Engineer: The target is a DUF3850 domain-containing protein from Hafnia: MKTHLLKIKPDFFSAVVSGKKTAELRKNDRDFHEGQILILREWIRGKYTGMTVTVLITHITPCKGFINDETDWVVLSFKKIINGLEYWYSADDKKWWLRHFDGVVE

The starting binder is a nanobody: QVQLVESGGGLVQPGGSLRLSCAASGFTFSEAQMNWYRQVPGQGLEWVTSIFPDGLTLYADSVKGRFTVSRDNPKSTVSLQMNSLKPEDTGVYYCMAFSVGGRVNGHWGQGTQVTVSS

The predicted pose of the binder on its target:
Amino acid sequence: MKTHLLKIKPDFFSAVVSGKKTAELRKNDRDFHEGQILILREWIRGKYTGMTVTVLITHITPCKGFINDETDWVVLSFKKIINGLEYWYSADDKKWWLRHFDGVVE
Amino acid sequence: QVQLVESGGGLVQPGGSLRLSCAASGFTFSEAQMNWYRQVPGQGLEWVTSIFPDGLTLYADSVKGRFTVSRDNPKSTVSLQMNSLKPEDTGVYYCMAFSVGGRVNGHWGQGTQVTVSS
Repeated sequence: MKTHLLKIKPDFFSAVVSGKKTAELRKNDRDFHEGQILILREWIRGKYTGMTVTVLITHITPCKGFINDETDWVVLSFKKIINGLEYWYSADDKKWWLRHFDGVVE
Repeated sequence: QVQLVESGGGLVQPGGSLRLSCAASGFTFSEAQMNWYRQVPGQGLEWVTSIFPDGLTLYADSVKGRFTVSRDNPKSTVSLQMNSLKPEDTGVYYCMAFSVGGRVNGHWGQGTQVTVSS
């Protein structure tokens, strides 16, 4: 079973973690196939935050023929198999908070 | 109840080595992604390394080649071997666990201090 490590920006990471985002638009430069695993690695300003979400590719839609015939882009449809966490540092409280919660992680 | 207890921190000279350990209990350790983070003074929390249930390891660029993460599932421990330590590695090191199966729970230890100074 092949695993792909992909960078994902924080807004899109949050959407996958919340369940709102179930697909990724990517250039097919890695030979993606159904049944393969994507580890989506949160990335901001040149650094990994260490937060990840793991998804299974359930379907691949070629974009060729919808936009133009020259594109090698695909839509990777997926479902979560290991969800992720988001953390936010509060300088006032000098501690980390889960970004999905409006409160203190105890 | 989930518990994570870090140990092995201390004072070391530049170029030295330390081995950190994290003892875990209260969850199915073999199915969890285990992580090391560090709190660097003035820079906030920095991800250091992760080790997945299947043994995949990932490292921050700043520690790649110097640090090695490992896990011992029968003993429910994760270890971090830190070699060629630099002053910028100074910080409080935290062990952190993700739950598996779609339940989103982050659990952190209390941390262990690593100080790299001449």

How does it sit?

Analyst: All structures and outcomes here are computed predictions, not measurements. Numbering is sequential along each chain, with no antibody scheme.

In the binder's CDR1 loop, Gln33 hydrogen-bonds to target Thr52. In CDR2, Phe52 rests on target Ile39, and Leu58 on target Arg41. In CDR3, Met96, Phe98 and Val104 cover a patch formed by target Asn83, Leu85 and Tyr87. From the framework, Tyr37 and Trp47 meet the target's Tyr48 to Met51 loop, Leu45 meets target Trp96, and Trp108 meets target Tyr87.

Engineer: What does mutating binder Ser30 to Leu do?

Analyst: Predicted binding is about the same. The pose shifts, but neither side chain holds a contact from this CDR1 position, and the mutation is not kept.

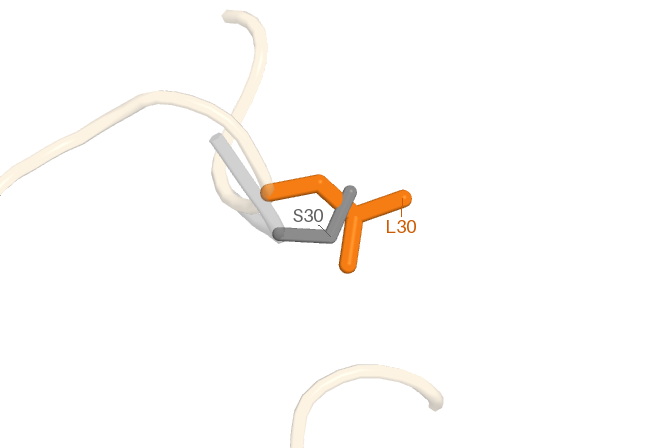
Ser30 to Leu, with the old side chain gray and the new orange; target residues, blue elsewhere, are too distant to appear. These views use one predicted model apiece and draw its polar contacts as dashes; some don't hold up in repeat predictions, and the text doesn't count them.

Engineer: And Phe52 to Tyr with Asn105 to Ser?

Analyst: This candidate is a far poorer predicted binder. Phe52 lay against target Ile39, and Asn105 in CDR3 grazed target Leu85; now no reliable pose emerges. A hydroxyl may be costly beside isoleucine, but either mutation could be responsible.

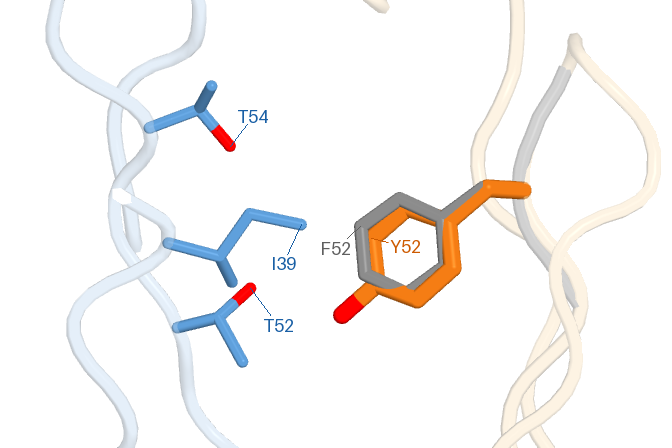
Phe52 to Tyr, overlaid on the earlier pose, with target Ile39, Thr52 and Thr54.

Engineer: What about Leu56 to Tyr?

Analyst: It makes a much poorer predicted binder. This CDR2 leucine lightly touched target Leu5 and Ile39, and with tyrosine the placement becomes uncertain. The larger ring may not fit.

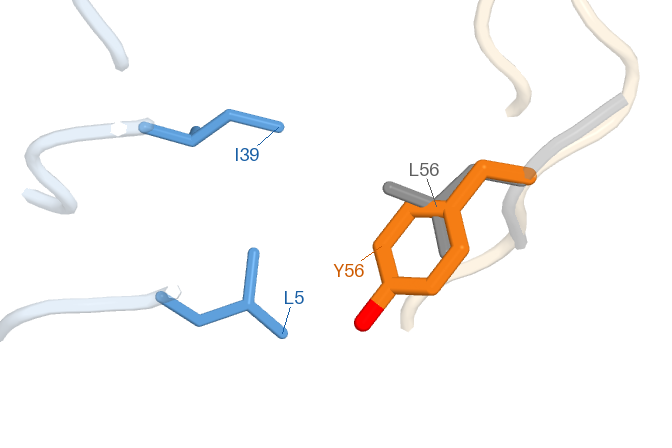
Leu56 to Tyr, overlaid on the earlier pose, with target Leu5 and Ile39.

Engineer: And Leu56 to Ile?

Analyst: The result is a poorer predicted binder, with no dependable pose. Isoleucine matches leucine in size but branches nearer the backbone, so shape may matter beside target Leu5 and Ile39.

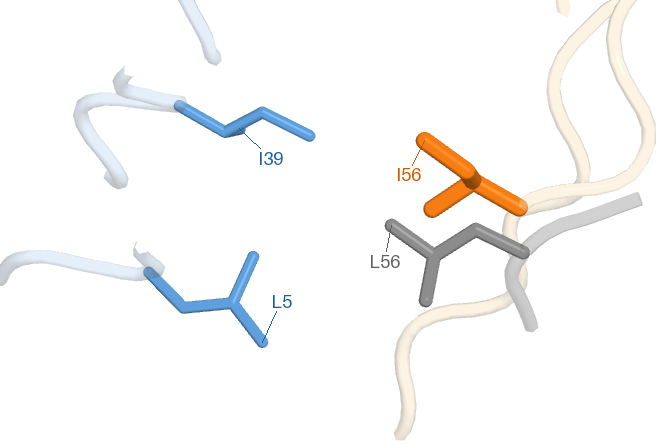
Leu56 to Ile, with target Leu5 and Ile39.

Engineer: How does Phe52 to Asp fare?

Analyst: It is a far poorer predicted binder and cannot be placed reliably. A short, charged side chain probably cannot replace the ring's hydrophobic contact with target Ile39.

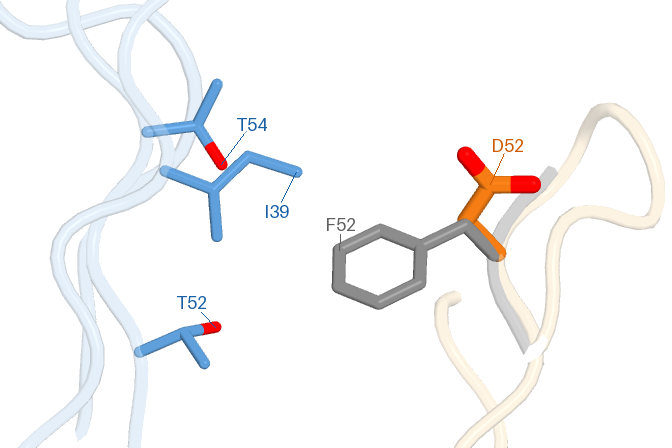
Phe52 to Asp, overlaid on the earlier pose, with target Ile39, Thr52 and Thr54.

Engineer: What about Gly106 to Arg, in CDR3?

Analyst: That gives a much poorer predicted binder. Glycine just brushed target Leu85 and Tyr87, while arginine leaves the pose unresolved, perhaps for lack of room.

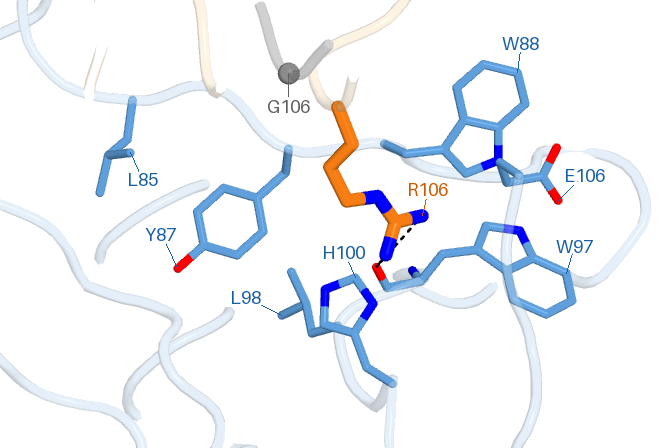
Gly106 to Arg, with target residues including Leu85, Tyr87 and Trp88.

Engineer: And Gly106 to Asn?

Analyst: Again, a far poorer predicted binder with no clear pose. Asparagine is neutral, so charge cannot explain both results. Tight space near target Leu85 and Tyr87 could, as could a need for glycine's backbone flexibility.

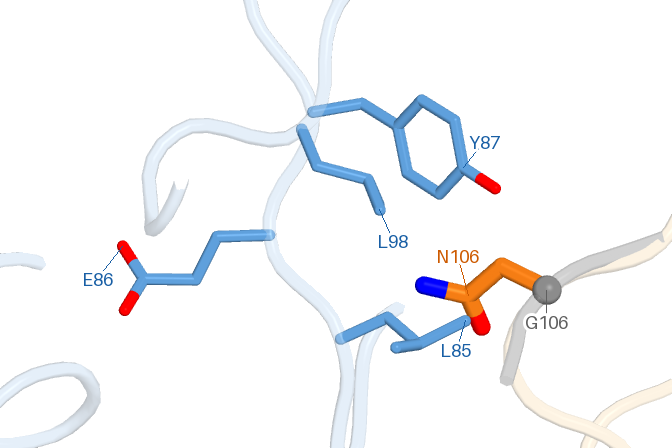
Gly106 to Asn, overlaid on the earlier pose, with target Leu85, Glu86, Tyr87 and Leu98.

Engineer: What happens with Phe98 to Thr?

Analyst: It is a comparable predicted binder, so the starting design stays. The ring's contact with target Leu85 disappears and threonine forms no lasting replacement, suggesting that contact contributes little.

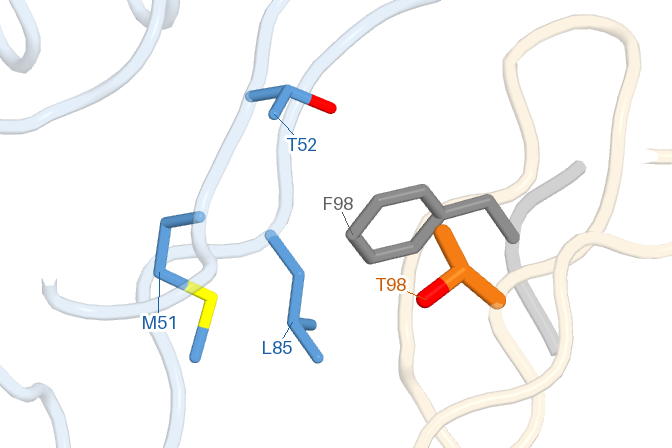
Phe98 to Thr, with target Met51, Thr52 and Leu85.

Engineer: And Ser30 to Leu together with Phe98 to Trp?

Analyst: This candidate is a better predicted binder and becomes the best design so far. It adopts a different pose. Where Phe98 met target Leu85, Trp98 lies against target Phe13 and Met51 and hydrogen-bonds to the backbone of target Thr52. Leu30 only grazes target Asn83 and changed little alone, so the gain probably comes from tryptophan, which offers a broader ring and an NH donor.

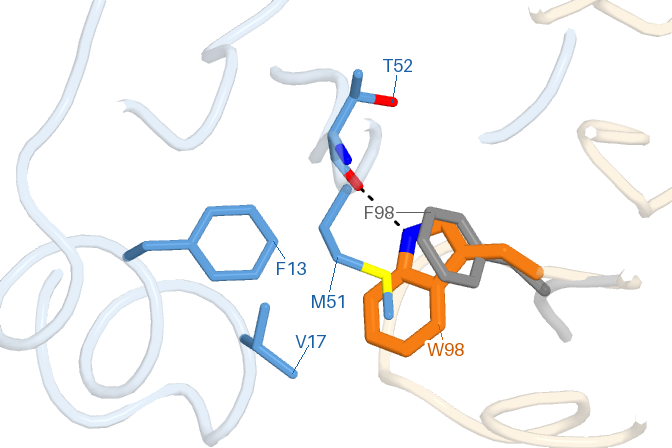
Phe98 to Trp, with the old binder overlaid on the new pose, beside target Phe13, Val17, Met51 and Thr52.

Engineer: From there, what does Phe52 to Leu do?

Analyst: It yields a better predicted binder, and is carried forward with Leu30 and Trp98. Phe52 was touching target Ile39 and Thr52; leucine keeps the Ile39 contact as the pose shifts. Unlike tyrosine or aspartate, it is wholly nonpolar, and being smaller than the ring may let the binder settle better.

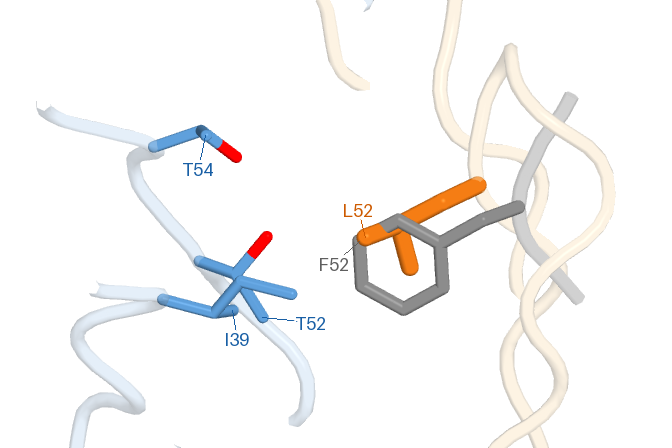
Phe52 to Leu, with target Ile39, Thr52 and Thr54.

Engineer: What about Gln33 to His?

Analyst: It is a far poorer predicted binder than the best design so far. Glutamine lay against target Thr52, hydrogen-bonding to it and to the backbone of target Gly50. Histidine gives no trustworthy pose, perhaps because its rigid ring cannot reach both partners.

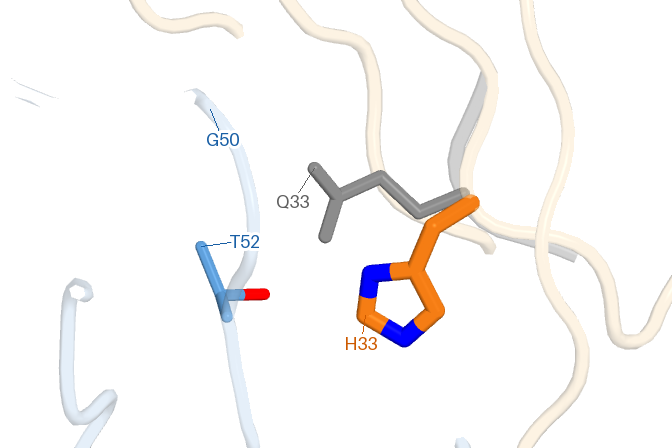
Gln33 to His, overlaid on the earlier pose, with target Gly50 and Thr52.

Engineer: And Met34 to Ile with Leu58 to Ala?

Analyst: Together they make a much poorer predicted binder, of uncertain placement. Alanine may be too short to cover target Arg41 as Leu58 did. Met34 had no stable target contact, but replacing it could disturb CDR1, so the causes cannot be separated.

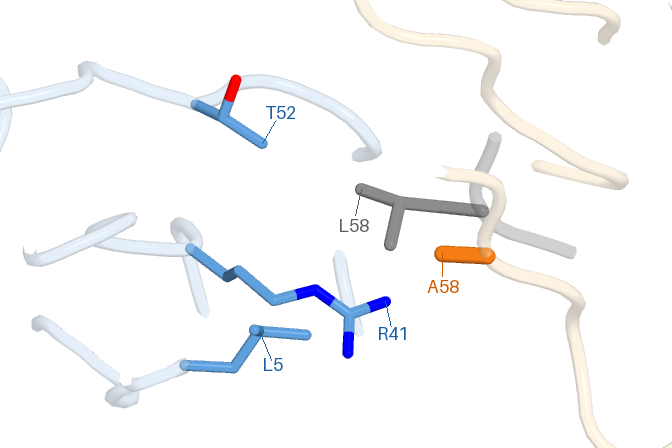
Leu58 to Ala, with target Leu5, Arg41 and Thr52.

Engineer: How about Gly101 to Thr, in CDR3?

Analyst: Predicted binding hardly changes. Glycine had no regular partner; in a shifted pose, threonine skims target Ile82 and binder Val100 settles against it. These contacts bring no clear benefit, and Gly101 stays.

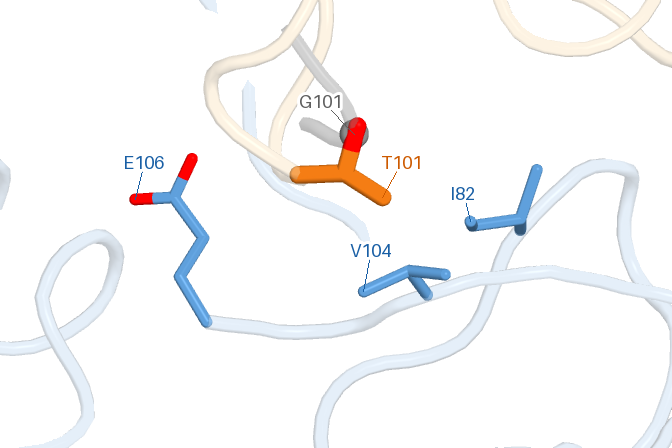
Gly101 to Thr, with target Ile82, Val104 and Glu106.

Engineer: And Leu30 to Phe with Asp54 to Asn?

Analyst: This is a similar predicted binder, and neither mutation is kept. Position 30 holds no contact before or after. In CDR2, Asp54's backbone hydrogen bond to target Asn83 gives way to packing against that residue as the pose shifts, possibly an even trade.

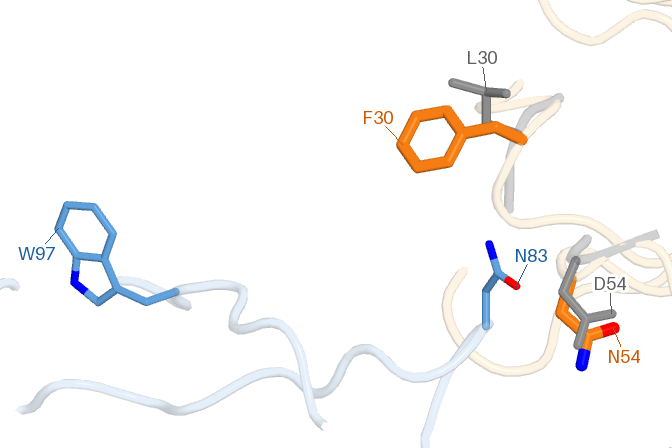
Asp54 to Asn and Leu30 to Phe, with target Asn83 and Trp97.

Engineer: What of Leu56 to Val with Arg103 to Ile?

Analyst: The candidate is neither a better nor a poorer predicted binder, and is set aside. The pose shifts, with valine still brushing target Ile39 but no longer Leu5. Position 103 in CDR3 has no consistent contact either way. Valine branches like isoleucine, so branching alone seems not to explain the earlier loss at 56, though the surrounding design now differs.

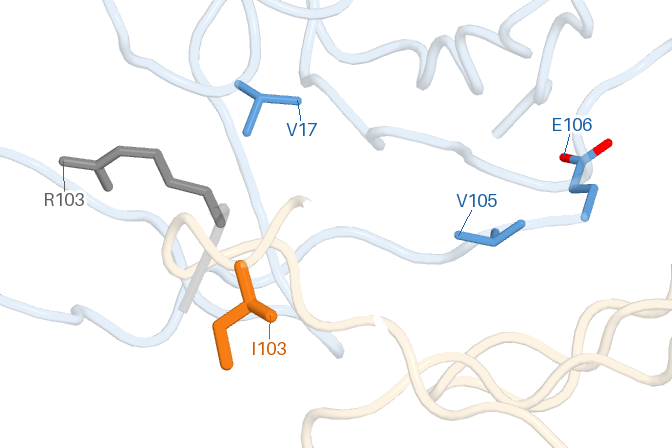
Arg103 to Ile, with target Val17, Val105 and Glu106.

Engineer: And Gln33 to His with Gly101 to Met?

Analyst: A far poorer predicted binder results, without a credible pose. Gly101 had no firm contact to lose. Histidine alone was enough for such a drop, probably by disrupting the bonds to target Gly50 and Thr52.

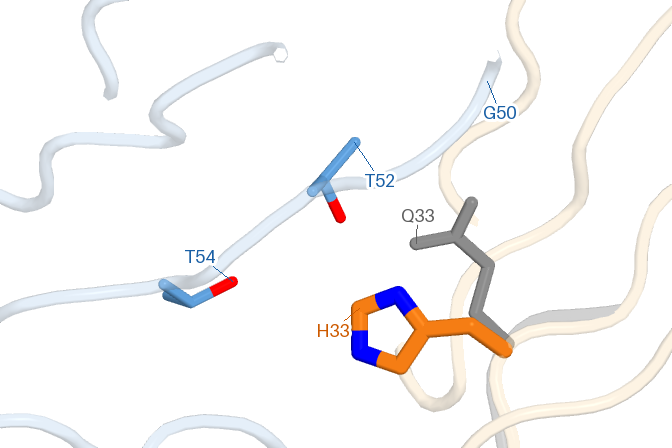
Gln33 to His, overlaid on the earlier pose, with target Gly50, Thr52 and Thr54.

Engineer: What about Gln33 to Leu?

Analyst: It too is a much poorer predicted binder with an unresolved pose. Leucine has similar bulk, but its side chain cannot hydrogen-bond to target Gly50 or Thr52. Alongside histidine, this suggests both polarity and geometry matter.

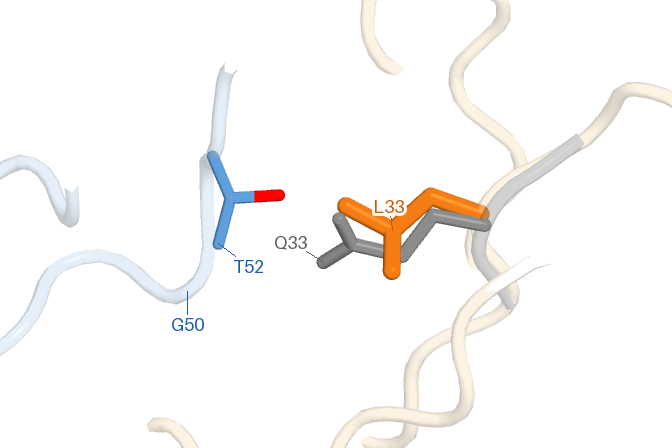
Gln33 to Leu, overlaid on the earlier pose, with target Gly50 and Thr52.

Engineer: And Asp54 to Asn with Trp98 to Asn?

Analyst: That pair gives a far poorer predicted binder, in a different pose. Asn98 meets target Leu85 in place of Phe13, Met51 and Thr52, while position 54 loses its bond to target Asn83. Asn54 was tolerated alongside Phe30, so losing tryptophan is the likelier cause.

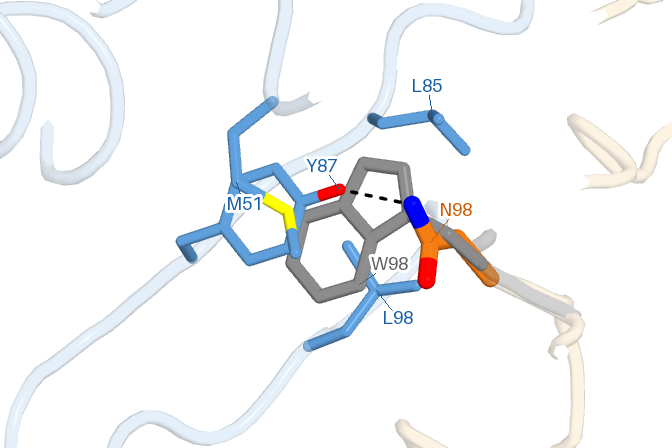
Trp98 to Asn, with the old binder overlaid on the new pose, beside target Met51, Leu85, Tyr87 and Leu98.

Engineer: Which design is best overall?

Analyst: The one carrying Ser30 to Leu, Phe52 to Leu and Phe98 to Trp: QVQLVESGGGLVQPGGSLRLSCAASGFTFLEAQMNWYRQVPGQGLEWVTSILPDGLTLYADSVKGRFTVSRDNPKSTVSLQMNSLKPEDTGVYYCMAWSVGGRVNGHWGQGTQVTVSS

It is a far better predicted binder than the start, with moderate confidence in its modelled interface.

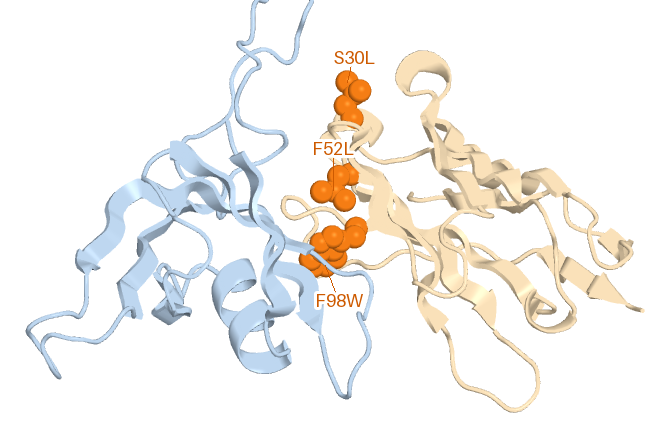
The final complex, with the target pale blue, the binder pale orange and the mutated side chains as orange spheres.

Engineer: What does this target want from a binder?

Analyst: The predictions favor hydrogen bonds along target Thr49 to Thr52, flanked by hydrophobic packing. On the binder, that means glutamine at 33 to bridge target Gly50 and Thr52, tryptophan at 98 against target Phe13 and Met51, and nonpolar leucine at 52 on target Ile39. Binder Asn35 and Tyr37 add bonds to the loop's backbone, and Trp47 covers it. Around these, Leu58 meets target Arg41, Asp54's backbone bonds to target Asn83, and Val100 rests on target Val53 and Lys80.

Binder positions 30, 101 and 103 appear more tolerant. The predictions disfavor histidine or leucine at 33, aspartate at 52, and probably giving up Trp98. At least in the starting pose, they also argue against tyrosine or isoleucine at 56, and arginine or asparagine in place of Gly106.